The starting design is a 68-residue, two-helix minibinder that lays its second helix along shikimate kinase.

Target: MAEKRNIFLVGPMGAGKSTIGRHLAQQLHMEFIDSDTVIEERTGADIAWVFDVEGEEGFRKREEAVINDLTEQQGIVLATGGGSVISKENRNRLSARGIVVYLETTIEKQLARTNRDKKRPLLQTDCPREVLEQLAEDRNPLYEEIADITVRTDDQSAKVVANQIVKMLEEHIM

Starting design: SRRERRRRRMEKLMRRLEWLEEVLEIFGEQFEKSRSIEEKKEIFMKMEFLIDLIENVEEELIDIAEEQ

The two are predicted to dock like this:
């Protein structure tokens, strides 16, 4: 059996990278891995305390190490964190070691994702929108830079999007 | 038994989900208290990470619930 290539999912929080990635991996008979889960497993301990001590810089170093290790594997579907593309090393490795699928999503879907806990809504003002817009300005060009395939995820189920990705992968390889 | 292993796994994931949501709430409070967009972006990176972890736990719970 021929060795399968890696498939890397990038895109903002709320794009459905984990949900779509699991369906995609199932359809392709590949292993699904989420990089943030691996980062958390390697970090251990109280996550709140670790973030207070290490800050963003420390997180990005851990993220780079995990991305390097995971992208050296073969035949995986890897979901990456929304900010993974900030690191040039991450962009180079993702681009070189697999097929990058950019999952586009709207600011509205990202906002809905941040308000999942209806009992205690996390964000009740326009401040979350401003942050998400700024992150999109910073990150969207980086997603676009490395994407081999771009898929819009709005108004479609994860299963439908995964099926669409399979078809686009077949066209890309051909 | 397979049924008992599945039940223990679900219970562990439910406790993990509860913990992650509590941590996310802490960061949400920090986000609301912060005054600058730069501080908010920093805190949001932490929240973004936790939201991704929560999503993965939720998907795993759905997978278990759909098994026999």
């Amino acid at each position: 059996m021929a060795e399968k290539r890696n498939i890397f999912l990038v895109g903002p929080m709320g794009a459905g990278k984990s949900t779509i990635g699991r369906h995609l991996a199932q359809q392709l008979h590949m292993e699904f891995i989420d990089s943030d889960t691996v980062i958390e497993e390697r970090t251990g301990a109280d996550i709140a305390w670790v973030f207070d001590v290490e800050g963003e810089e420390g997180f990005r170093k851990r993220e780079e190490a995990v991305i390097n290790d995971l992208t050296e594997q073969q035949g995986i579907v890897l979901a990456t964190g929304g900010g993974s593309v900030i690191s040039k090393e991450n962009r180079n490795r993702l681009s070189a070691r697999g097929i990058v699928v950019y999952l586009e999503t709207t600011i509205e879907k990202q906002l809905a994702r941040t308000n999942r806990d209806k009992k205690r809504p996390l964000l009740q003002t326009d401040c979350p929108r401003e942050v998400l817009e700024q992150l999109a300005e910073d990150r969207n060009p980086l997603y676009e830079e490395i994407a081999d395939i771009t898929v819009r995820t709005d108004d479609q189920s994860a299963k439908v999007v995964a099926n669409q990705i399979v078809k686009m992968l077949e066209e890309h390889i051909m | 038994s397979r049924r008992e292993r599945r039940r223990r796994r679900m219970e562990k994931l439910m406790r993990r989900l509860e913990w992650l949501e509590e941590v996310l709430e802490i960061f949400g409070e920090q986000f609301e208290k912060s005054r600058s967009i730069e501080e908010k972006k920093e805190i949001f990176m932490k929240m973004e990470f936790l939201i991704d972890l929560i999503e993965n736990v939720e998907e795993e719970l759905i997978d278990i619930a759909e098994e026999q």

The binder's Phe44 sits among the target's Met13, Val131, Leu132 and Leu135, while binder Glu48 and Glu55 pair with target Arg139 and Arg113. All structures and outcomes here are computed rather than measured, by comparing predicted interfaces. Substitutions are always in the binder, and the starting design is the initial running best.

The first mutant has arginine in place of Ile37 and Glu48, and lysine in place of Leu53 and Glu55. It is predicted to associate less readily. The binder shifts pose, with Lys53 against target Trp49. Both reversed charges lose their arginine partners, plausibly through repulsion.

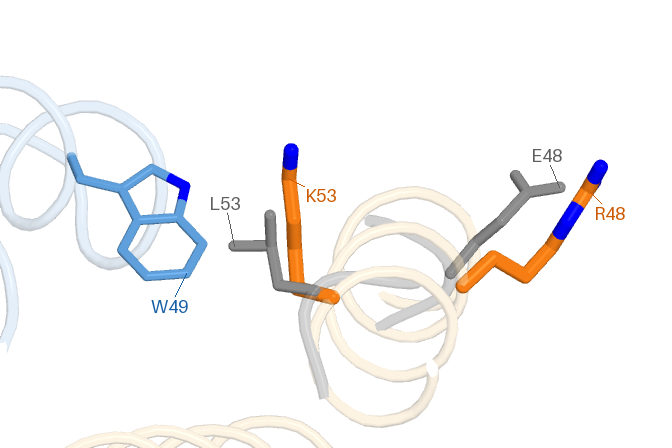
Lys53 and Arg48 near target Trp49, with the old binder overlaid on the new pose, old side chains gray, new ones orange and target residues blue. Only one of the repeated predictions is pictured each time, with dashes for its possible hydrogen bonds; a bond that most other predictions lack is treated as absent in the text.

With alanine in place of Gly28, proline in place of Glu32, leucine in place of Phe44 and methionine in place of Glu55, the predicted verdict is a large impairment. Leu44 keeps target Val131 and Leu132 but no longer reaches Met13, Thr114 or Leu135, suggesting an underfilled pocket. Neutral Met55 cannot keep the salt bridge.

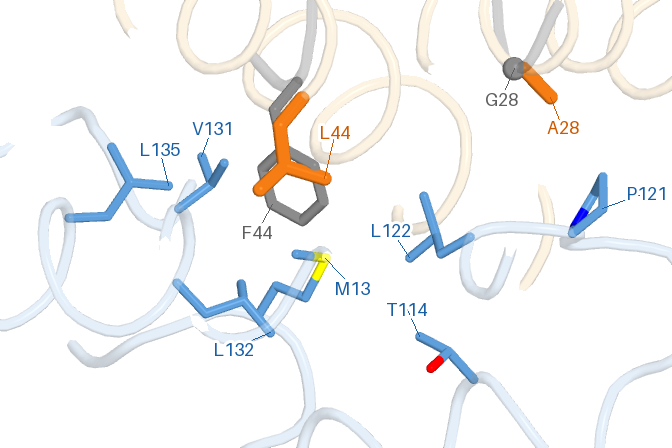
Leu44 and Ala28 with target Met13, Leu122, Val131 and Leu135.

With phenylalanine in place of Leu20, leucine in place of Phe27 and Lys40, and alanine in place of Asp52, the modelled interaction is roughly preserved. Leu27 loses target Ala48 and Phe51, while Ala52 removes an acid from beside target Asp34 and Asp36. These effects may cancel.

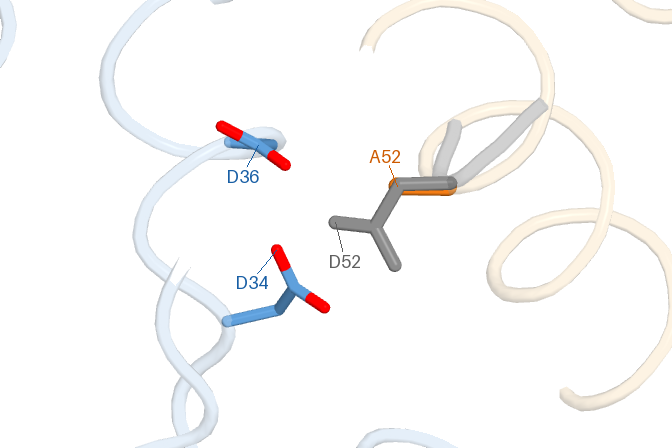
Ala52 with target Asp34 and Asp36.

Putting leucine in place of Phe27, aspartate in place of Glu32, glutamate in place of Asp52 and alanine in place of Leu53 is computed to be unfavorable. The longer Glu52 reaches target Lys17, but Leu27 again loses contact, and little Ala53 gives up the packing on target Asp36, Thr37 and Glu40.

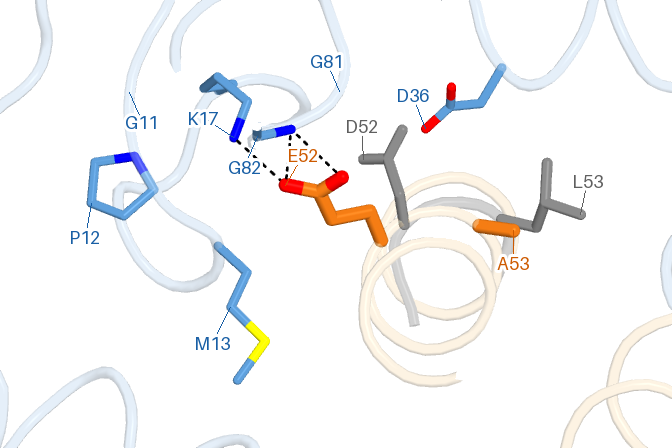
Glu52 and Ala53 with target Lys17, Asp36 and Gly82.

The mutant with phenylalanine in place of Glu25, leucine in place of Met45, histidine in place of Glu48 and lysine in place of Ile51 is predicted to associate far less readily. No reliable pose emerges. The substitutions remove acids that paired with target Arg120 and Arg139 and put a positive charge where Ile51 lay against target Met13 and Arg113; either could matter.

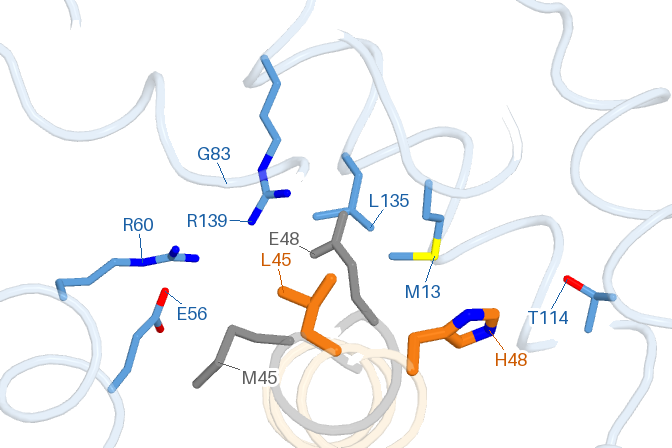
Leu45 and His48 with target Met13, Glu56 and Arg139.

Given isoleucine in place of Glu25, aspartate in place of Met45, valine in place of Glu48 and histidine in place of Glu55, the expected result is severe impairment. Asp45 gains salt bridges to target Arg60 and Arg139, but the other substitutions forfeit theirs, and binder Phe44 and Ile51 slip off target Met13.

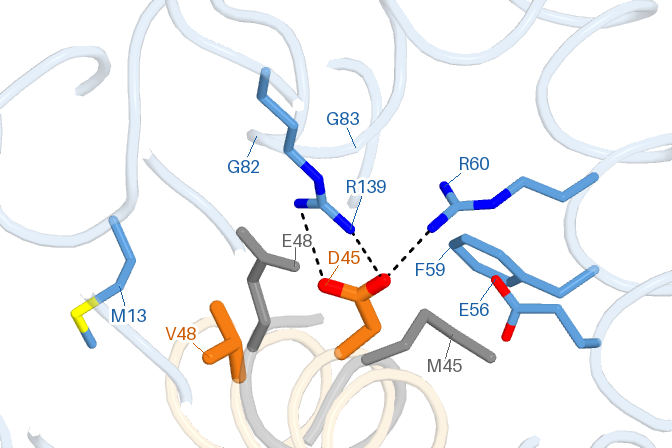
Asp45 and Val48 with target Met13, Arg60 and Arg139.

With aspartate in place of Glu25 and Asn56, tyrosine in place of Lys41 and glutamate in place of Asp52, the predicted interaction holds about level. Glu52 pairs with target Lys17 and Asp56 with target Arg22. Both lie near target acids, however, and the shorter Asp25 loses target Arg120, perhaps offsetting the gains.

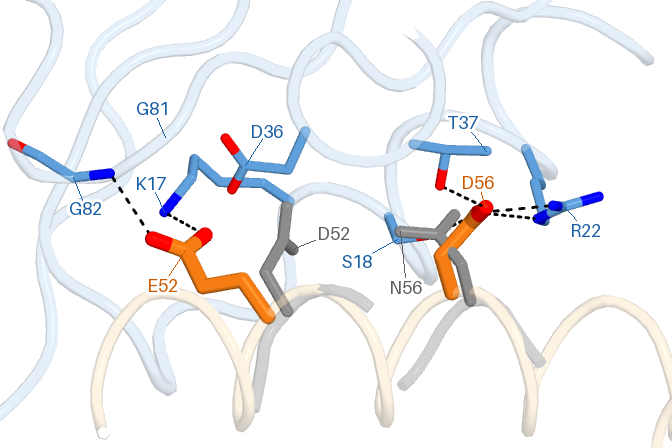
Asp56 and Glu52 with target Lys17, Arg22 and Asp36.

Arginine in place of Leu20 and Leu53, glutamine in place of Leu24 and leucine in place of Phe44 are together modelled as highly unfavorable. With no dependable placement, the cause is uncertain, though Phe44 shrinks again and the leucines that touched target Leu122 and Thr37 turn polar.

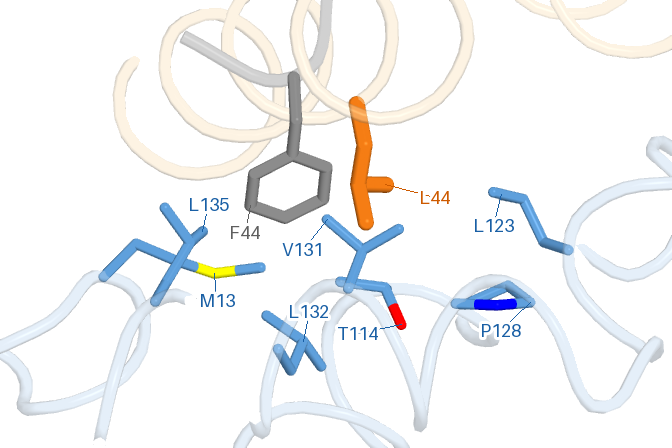
Leu44 with target Met13, Val131, Leu132 and Leu135.

The mutant with serine in place of Phe31, methionine in place of Glu48, tyrosine in place of Asp52 and glutamine in place of Glu55 is predicted to associate much less readily. The pose changes and none of the new residues holds a contact. Losing the arginine pairings and Phe31's packing around target Leu123 and Val131 probably contributes.

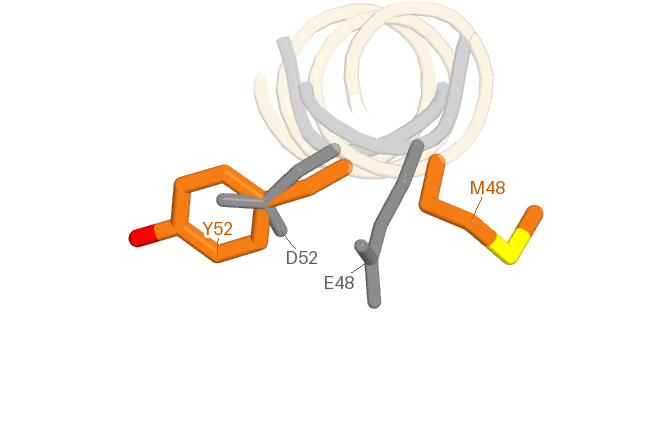
Tyr52 and Met48, with the old binder overlaid on the new pose and no target residue close enough to draw.

With isoleucine in place of Val23, glutamate in place of Met45, valine in place of Phe49 and aspartate in place of Glu55, the predicted verdict is improvement. Ile23 settles against target Ala48. Glu45 trades methionine's aromatic neighbors for salt bridges to target Arg60 and Arg139, and also packs on Leu135. The smaller Val49 still touches target Phe51 and Phe59, and Asp55 retains target Arg113. Adding an acid while keeping the existing pairings may be what helps. This becomes the running best.

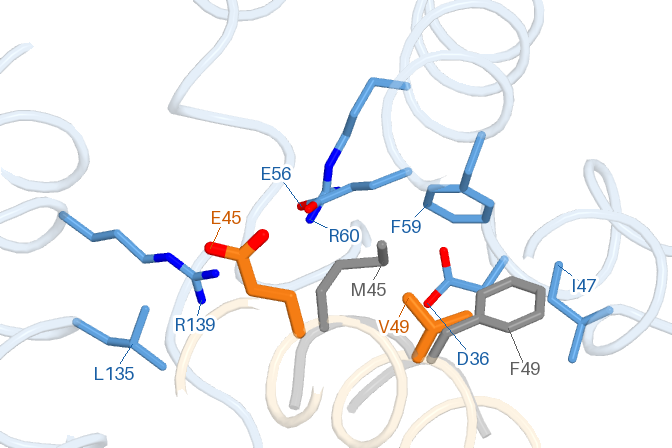
Val49 and Glu45 with target Phe59, Arg60, Leu135 and Arg139.

On that background, with glutamine in place of Glu25, tyrosine in place of Ile37, lysine in place of Val49 and glutamate in place of Asn56, the modelled interaction is greatly weakened. There is no trustworthy pose to inspect, but a lysine would probably sit poorly against the target phenylalanines that Val49 touched.

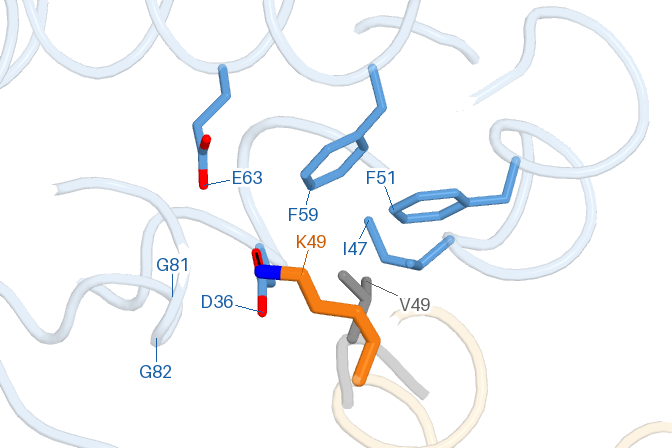
Lys49 with target Asp36, Phe51 and Phe59.

Lysine in place of Leu24, phenylalanine in place of Glu38, aspartate in place of Glu48 and proline in place of Leu53 are computed to be very unfavorable. The binder's position is unresolved. Proline could disrupt the main binding helix, and Asp48 may be too short for target Arg139.

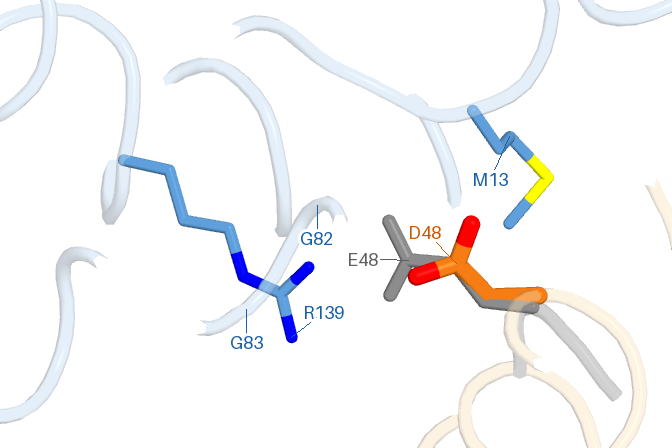
Asp48 with target Met13 and Arg139.

The mutant with phenylalanine in place of Ile37, arginine in place of Lys46, glutamine in place of Asp52 and aspartate in place of Asn56 is predicted to associate more readily. Phe37 adds target Val131 to its packing, and Arg46 keeps target Phe51 while pairing with Glu56. Neutral Gln52 removes the repulsion with target Asp36 and hydrogen-bonds to Asp34 and the Thr80 backbone. Binder Asp56 forms a salt bridge with target Arg22, though it also appeared in an earlier tie. No substitution can be credited alone, and all four enter the running best.

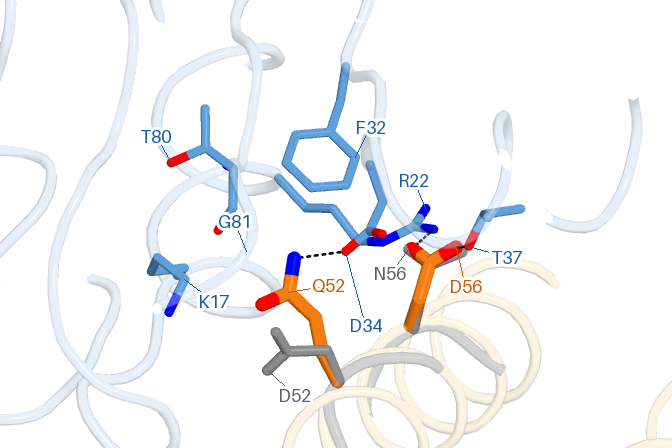
Asp56 and Gln52 with target Arg22, Asp34, Thr37 and Thr80.

With alanine in place of Arg16, proline in place of Gly28, histidine in place of Phe37 and tryptophan in place of Arg46, the expected verdict is major impairment. No convincing complex forms. The removed arginines had paired with target Glu40 and Glu56, and proline may distort the first helix.

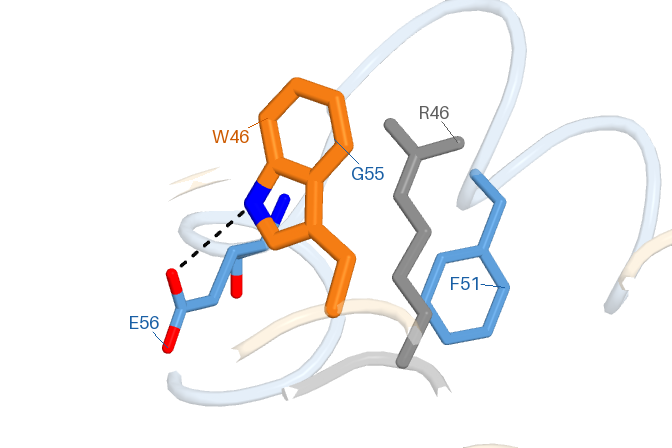
Trp46 with target Phe51 and Glu56.

With serine in place of Arg16, methionine in place of Leu20, and aspartate in place of Glu45 and Leu50, the predicted interaction is sharply weakened. An uncertain pose leaves the reason open. Binder Arg16's salt bridge is removed again, and a charge replaces the leucine that rested on target Ile47.

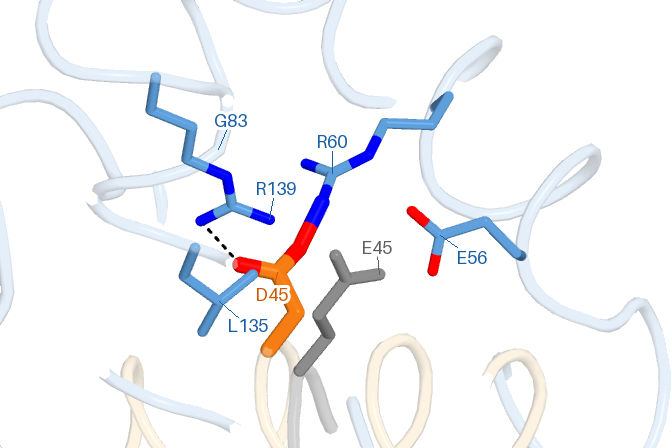
Asp45 with target Arg60, Leu135 and Arg139.

Proline in place of Leu20, glutamine in place of Glu42, lysine in place of Glu45 and phenylalanine in place of Leu50 are modelled as unfavorable. Gln42 removes a like charge near target Glu56, and Phe50 adds packing on target Ala48. Lys45, however, abandons target Arg139 for Glu56, which binder Arg46 loses, so the two bases may compete.

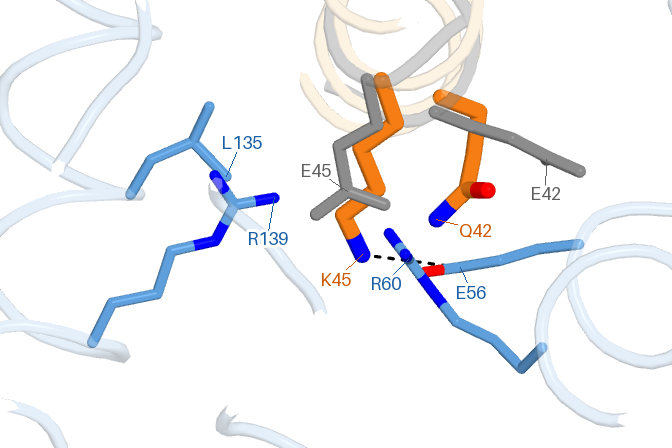
Lys45 and Gln42 with target Glu56, Leu135 and Arg139.

The mutant with tyrosine in place of Glu32, tryptophan in place of Phe37, valine in place of Lys40 and arginine in place of Gln52 is predicted to associate far less readily. It cannot be placed with confidence. Bulkier side chains may crowd the spots where Phe37 met target Val131 and Gln52 met target Asp34.

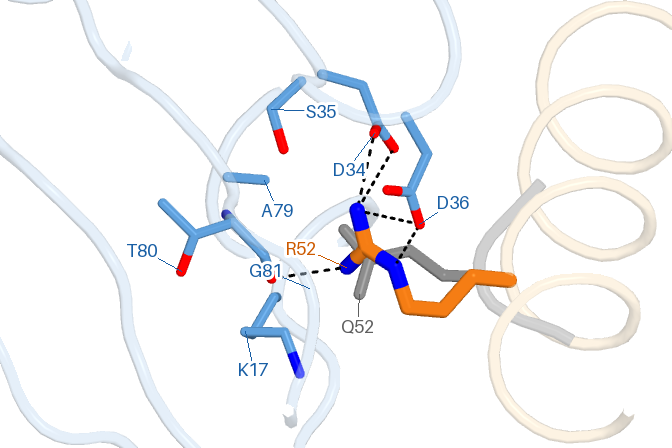
Arg52 with target Lys17, Asp34 and Thr80.

With arginine in place of Glu21, leucine in place of Glu29, serine in place of Phe37 and valine in place of Glu48, the computed verdict is a large impairment. Arg21 finds target Asp117, but Ser37 loses the ring's packing, and Val48 touches target Met13 without being able to pair with Arg139.

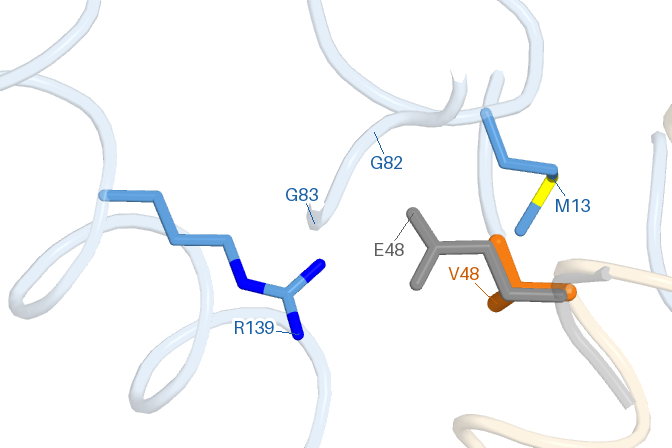
Val48 with target Met13 and Arg139.

The best design overall therefore carries Ile23, Phe37, Glu45, Arg46, Val49, Gln52, Asp55 and Asp56. Its interface is confidently modelled, and it is predicted to bind better than the start.

Final design: SRRERRRRRMEKLMRRLEWLEEILEIFGEQFEKSRSFEEKKEIFERMEVLIQLIDDVEEELIDIAEEQ

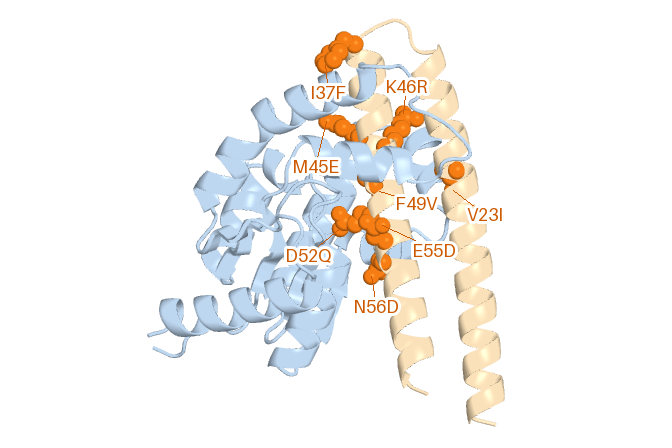
The whole final complex, with the target pale blue, the binder pale orange and side chains that differ from the start as orange spheres.

Since substitutions always came in groups, single-position preferences are inferences. The predictions favor phenylalanines at binder positions 31, 37 and 44 around target Val131, and nonpolar residues at 49, 50 and 53 along the patch formed by target Ile47, Phe51 and Phe59. They favor acids facing the target's arginines: binder Glu45 and Glu48 at Arg139, Asp55 at Arg113 and Asp56 at Arg22. Binder Arg16 and Arg46 suit target Glu40 and Glu56, and a neutral hydrogen bonder at binder position 52 suits target Asp34.

In the binder, the predictions argue against replacing Glu48, even with aspartate, and against removing the negative charge at 55. They also disfavor shrinking Phe44, giving up Leu53, charging the nonpolar contact positions and putting proline in either helix.